# Nanobody loops against a Bacillus YhdB-like protein

Target, a YhdB-like protein from Bacillus, or possibly one domain of it: MIDNIEEKKNAFFAFLVEKVLFECYLRETTCLEEKAVYEKFIALYDKELQRLNYELAIASLKEERVNL

Starting nanobody: EVQLVESGGGLVQPGGSLRLSCAASGFNIRRKYMSWVRQAPGKGLEWIGRIFSRLFIDYNPSLKSLVTISRDNSKNTLYLQMNSLRAEDTATYYCARGKVANVWSPDPLDGIDYWGQGTTVTVSS

Backbone model:
Amino acid sequence: MIDNIEEKKNAFFAFLVEKVLFECYLRETTCLEEKAVYEKFIALYDKELQRLNYELAIASLKEERVNL
Amino acid sequence: EVQLVESGGGLVQPGGSLRLSCAASGFNIRRKYMSWVRQAPGKGLEWIGRIFSRLFIDYNPSLKSLVTISRDNSKNTLYLQMNSLRAEDTATYYCARGKVANVWSPDPLDGIDYWGQGTTVTVSS
């Protein structure tokens, strides 16, 4: 369904924006404890973004078959 | 000036639902972890949950099935959705701000540096 793929795209971009923000916060901070938090969060975001990217690829292939 | 202003409290019947809001000013809620905490009359503080980002939302396990925490960064506002309310959920509900460095502390109230005034929820027939 087109709404399902659009929801997945929105989630992907929202997580991507949040990862970029954490990367910015990591560059800004001088606090070692904050750096460790941001580094861990960025790594977890990378894993989640990889998962969402795979789901988007599958959903897109299904939609292409339907919209011939 | 940092401010946290809760709203949306009131009287609700058992089994009902309620959504609380916390309007923040003087800082960006996106940059902090934000918590909901409640205090029933004559009781201590009970941590409900916190949100740092869409991926990082933590709940008190005893309340996890009844509550949902969200935020709208464009409105700088934190939300608490409560469902299937019971008389024991009668409490003052507080919005609180926490320091990023403390996000992994085993004490979920550790690092809170600002508290709202609270909004009262009464669950009664």

The site is helical, with hydrophobic target residues F15, F22, V37, Y38, F41, L44 and Y45 alongside charged ones such as E18 and K40. The binder meets it mainly through CDR2 and CDR3, while R31 in CDR1 touches target Y25 and forms a salt bridge with E28. Numbering runs sequentially along each chain, not by an antibody scheme, and every swap is in the binder. All structures and outcomes here are computed predictions, not assay results.

## CDR2 and CDR3 on the aromatic face

The first candidate is F56L/K99R/W104F. Binder F56 touches target F41, L44 and Y45, binder W104 lies against target K40 and F41, and K99 has no stable partner. The change is predicted to help binding, and this becomes the parent sequence, the base for further swaps. L56 keeps only target F41, F104 adds target V37, and R99 stays unengaged. Smaller side chains may fit better, but no swap can be credited alone.

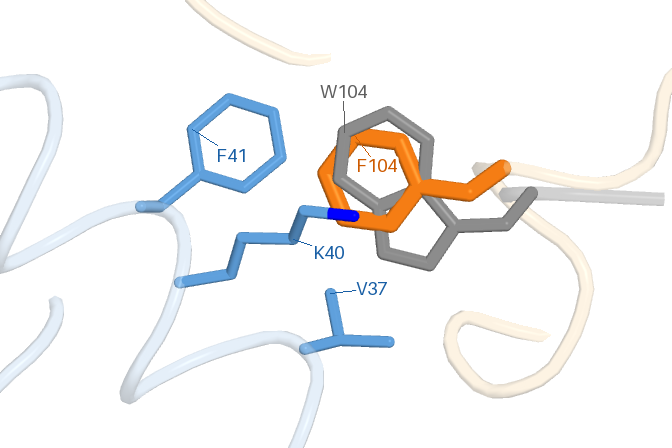
W104F beside target V37, K40 and F41, with the old side chain gray, the new one orange and target residues blue. Throughout, dashed lines are the polar contacts of just the one model drawn; only those that persist from model to model count as bonds in the text.

F52L/R54P alters CDR2, where F52 contacts target F22, V37 and F41. Binder R54 touches target A14, F15 and E18, holding E18 by a salt bridge and a backbone hydrogen bond. Where these swaps are made, predicted affinity drops sharply. No reliable pose emerges, so contacts cannot apportion the loss.

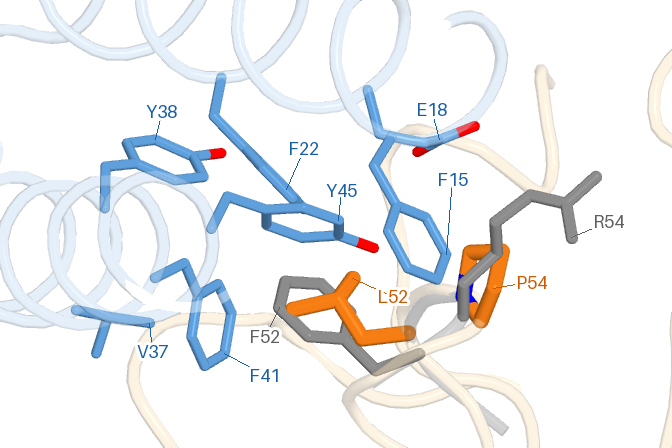
F52L/R54P among target F15, E18, F22 and F41.

F52W enlarges the ring resting on target F22, V37 and F41. Following this swap, the target is expected to be bound worse than by the parent sequence. W52 trades target V37 for Y38, and binder R54 loses target A14, suggesting that the bulkier ring shifts the loop.

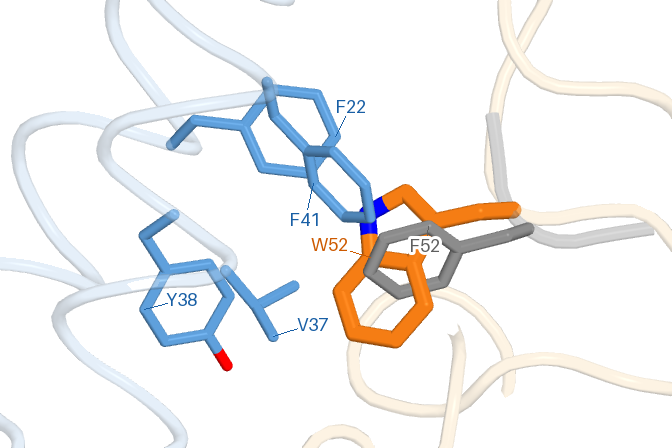
F52W with target F22, V37, Y38 and F41.

R54W/F104M replaces the arginine paired with target E18 and the CDR3 ring on target V37, K40 and F41. The sequence containing both is modelled to bind more loosely. W54 touches target F15 and E18 without the polar bonds, and M104 loses target F41. Either swap could be responsible.

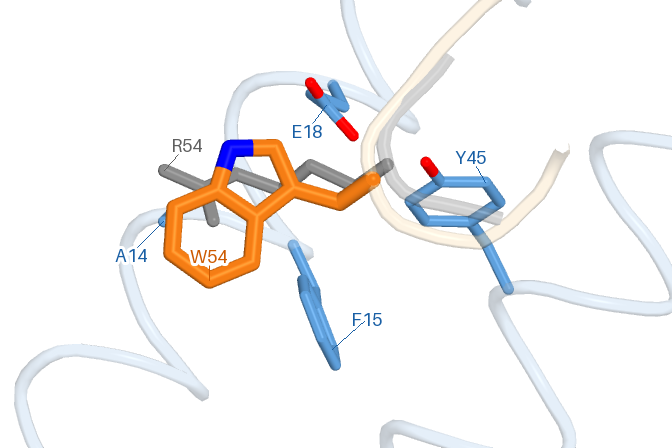
R54W near target A14, F15, E18 and Y45.

V103Y puts an aromatic ring where a CDR3 valine touches target V37. It renders the binder stickier in the prediction and joins the parent sequence. Y103 now meets target F41, and binder L56 gains target F22. Packing between rings may contribute.

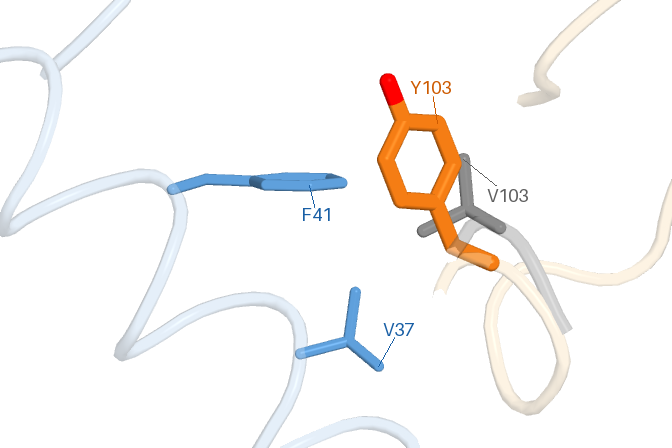
V103Y beside target V37 and F41.

## CDR2 around target E18 and F22

N28T/R54P/F104W spans all three loops. N28 has no lasting contact, R54 pairs with target E18, and F104 covers target V37, K40 and F41. This candidate's computed affinity is far lower than the parent sequence's. T28 stays free, P54 only grazes target E18, and W104 loses target F41. Proline, which constrains the backbone and lacks an amide hydrogen, is a plausible cause, though it is not isolated.

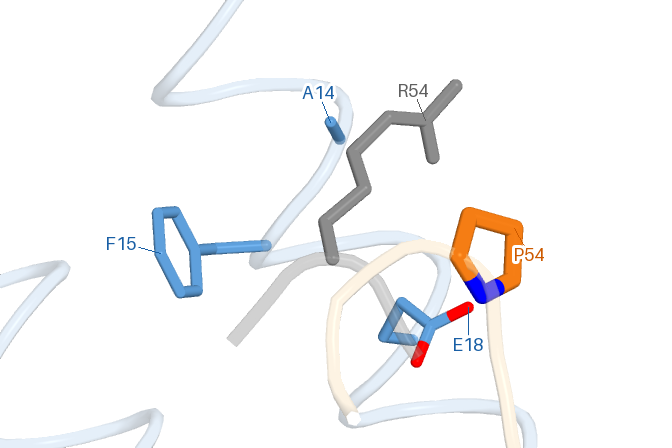
R54P with target A14, F15 and E18.

F52H/S53V/L55W changes much of CDR2. F52 sits on target F22 and F41, S53 touches target F22 and hydrogen-bonds to Y45, and L55 meets target F15, Y45 and E48. The change is predicted to hurt binding severely. The binder cannot be placed with confidence; added polarity at 52 or crowding at 53 and 55 might be why.

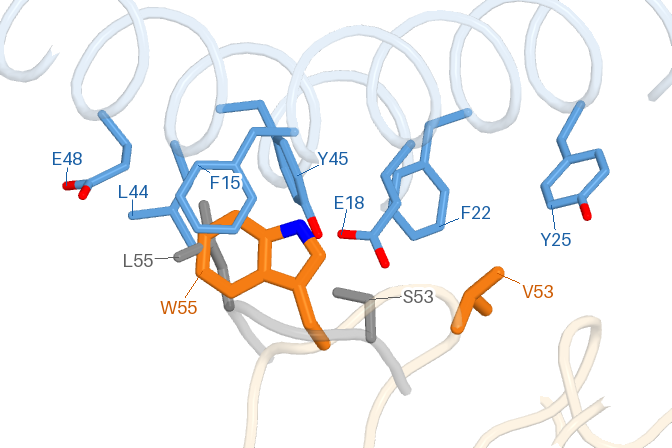
S53V/L55W laid onto the parent sequence's pose, near target F15, F22, Y45 and E48.

R54I replaces only the arginine lying on target A14, F15 and E18. Where it is made, modelled affinity falls steeply. I54 keeps those neighbours but has no salt bridge. Either the lost charge or isoleucine's branching near the backbone could matter.

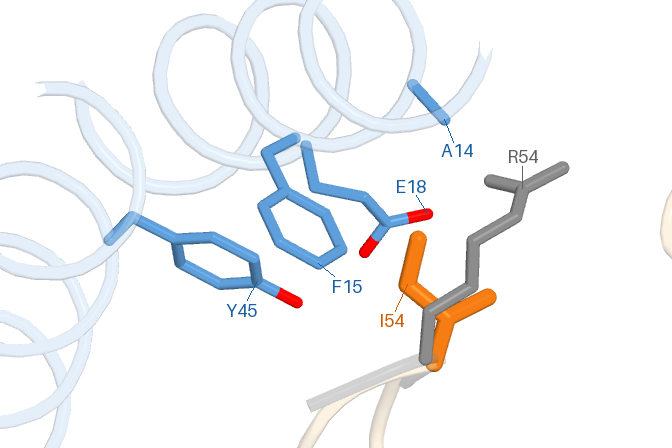
R54I beside target A14, F15, E18 and Y45.

R54A trims the same arginine to a methyl group. Following this swap, the target is expected to be bound about as well as by the parent sequence, which keeps R54. A54 touches target F15 and makes a backbone hydrogen bond to E18. The salt bridge therefore looks dispensable, and isoleucine, proline and tryptophan may instead be awkward shapes for this loop.

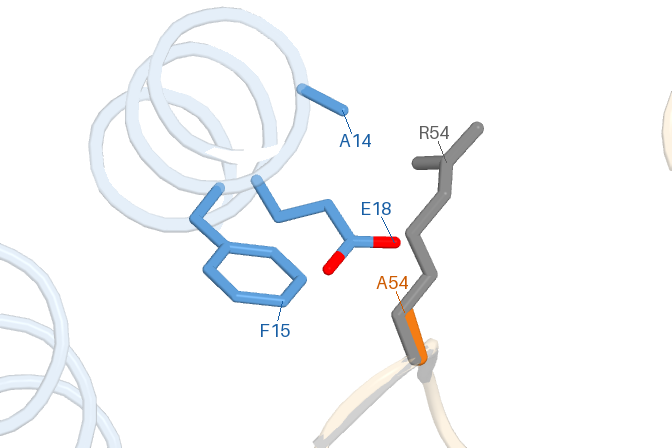
R54A beside target A14, F15 and E18.

## Around target V37, F41 and Y45

Y103L removes the CDR3 ring that contacts target F41. The sequence containing it is predicted to bind more loosely. L103 reaches both target V37 and F41, while binder L56 loses target F22. Hydrophobic contact alone apparently does not replace tyrosine.

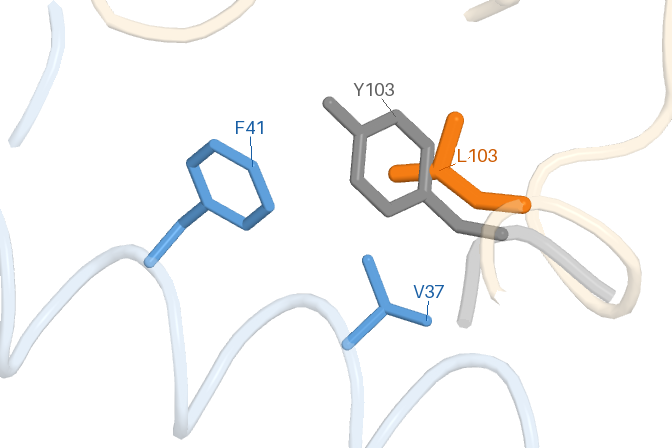
Y103L with target V37 and F41.

L55R/A101Y changes a leucine set against target F15, Y45 and E48, and an alanine that just brushes target E33, E34 and V37. The pair renders the modelled binder far less sticky. There is no dependable pose to inspect. Charge in a hydrophobic contact or bulk at 101 could each be disruptive.

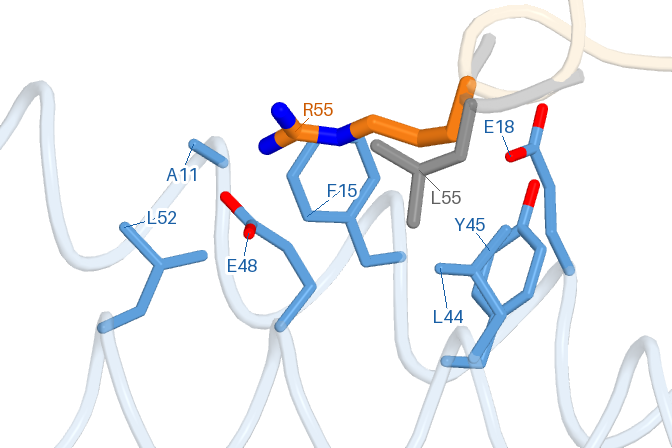
L55R overlaid on the parent sequence's pose, near target F15, E18, Y45 and E48.

A101S/F104W/D110G stays within CDR3. A101 skims target E33, E34 and V37, F104 lies on target V37, K40 and F41, and D110 has no regular partner. Computed affinity is lower than the parent sequence's. S101 settles against target E33, G110 stays uninvolved, and W104 again misses target F41. That lost ring contact may matter, though the swaps cannot be separated.

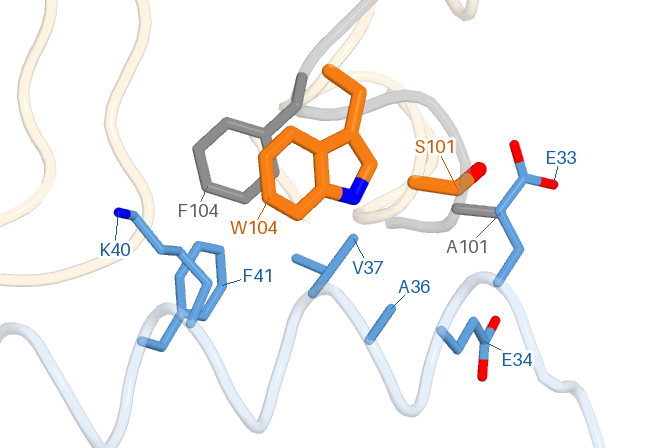
A101S/F104W among target E33, E34, V37, K40 and F41.

F52D puts a carboxylate in place of the CDR2 ring on target F22 and F41. The change is predicted to hurt binding greatly. No trustworthy pose results, probably because burying a charge against aromatic rings is costly.

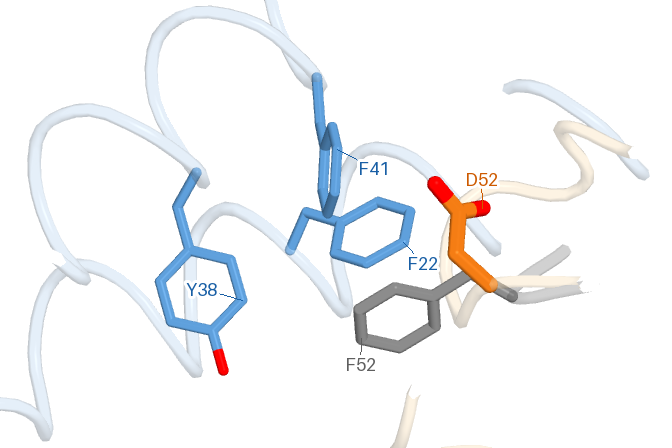
F52D placed on the parent sequence's pose, with target F22, Y38 and F41.

Y103F removes just the hydroxyl from the ring touching target F41. Where it is made, predicted affinity slips. F103 still meets target F41, so the contacts do not explain the loss. The hydroxyl seems useful, although no hydrogen-bond partner is evident.

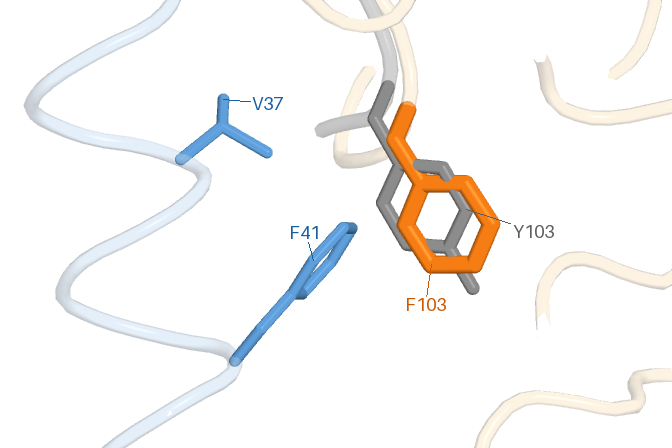
Y103F next to target V37 and F41.

## CDR2 against target F22

S53A/D107N changes the serine that touches target F22 and hydrogen-bonds to Y45, plus a CDR3 aspartate with no stable contact. Following these swaps, the target is expected to be bound better, and the candidate becomes the parent sequence. A53 keeps target F22 without the hydrogen bond, and N107 stays unengaged. Alanine may suit the aromatic surroundings, or removing a negative charge may help near this glutamate-rich site.

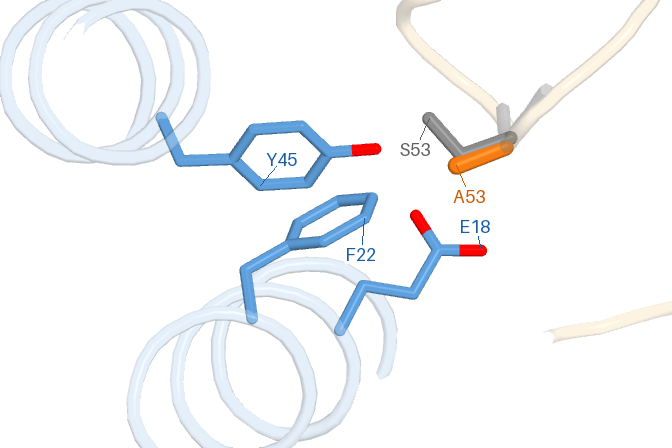
S53A with target E18, F22 and Y45.

F52V shrinks the side chain on target F22 and F41. The sequence containing it is modelled to bind far more loosely. V52 retains both neighbours, while binder V100 gains target F41 and loses E34. Valine probably fills this space much less well than a phenyl ring.

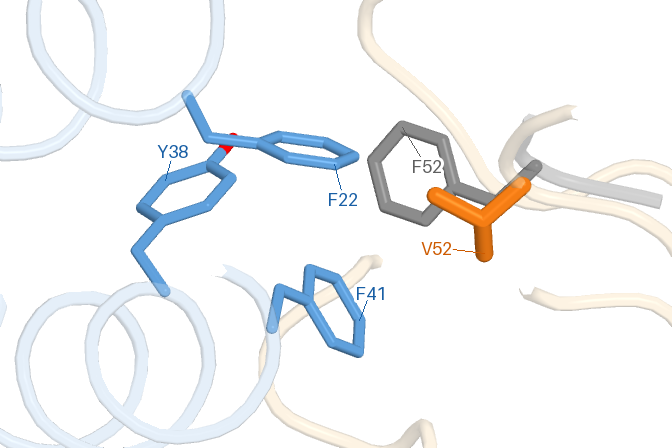
F52V with target F22, Y38 and F41.

## The whole interface

The best design carries S53A/F56L/K99R/V103Y/W104F/D107N. It is predicted to bind far better than the start, with a confidently modelled interface.

Its sequence: EVQLVESGGGLVQPGGSLRLSCAASGFNIRRKYMSWVRQAPGKGLEWIGRIFARLLIDYNPSLKSLVTISRDNSKNTLYLQMNSLRAEDTATYYCARGRVANYFSPNPLDGIDYWGQGTTVTVSS

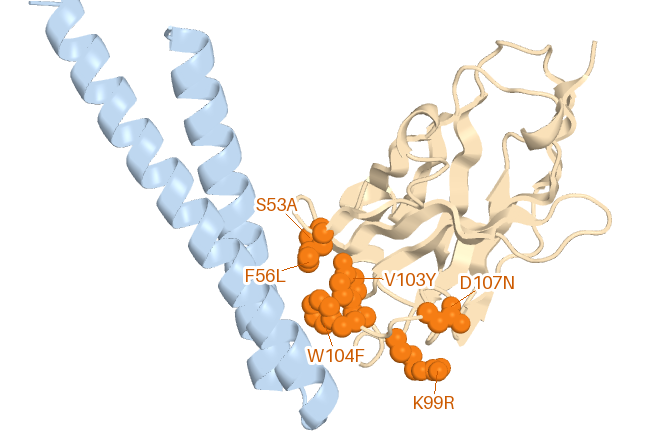
The final complex, with the target pale blue, the binder pale orange and side chains that differ from the start as orange spheres.

The predictions favor closely fitted hydrophobic packing around target F22 and F41. In the binder's CDR2, that means phenylalanine at 52, a small residue at 53 and leucines at 55 and 56, with arginine or alanine at 54. In CDR3 they favor tyrosine at 103 and phenylalanine at 104, both on target V37 and F41. The preferences at 53, 55, 56 and 104 rest only on combined swaps. Binder R31 and V100 also line the interface, but are never varied.

The predictions argue against charged, smaller or larger residues at 52, isoleucine at 54, and valine, leucine or phenylalanine at 103. Less directly, they disfavor proline or tryptophan at 54, arginine or tryptophan at 55, and swaps at 104 that give up target F41.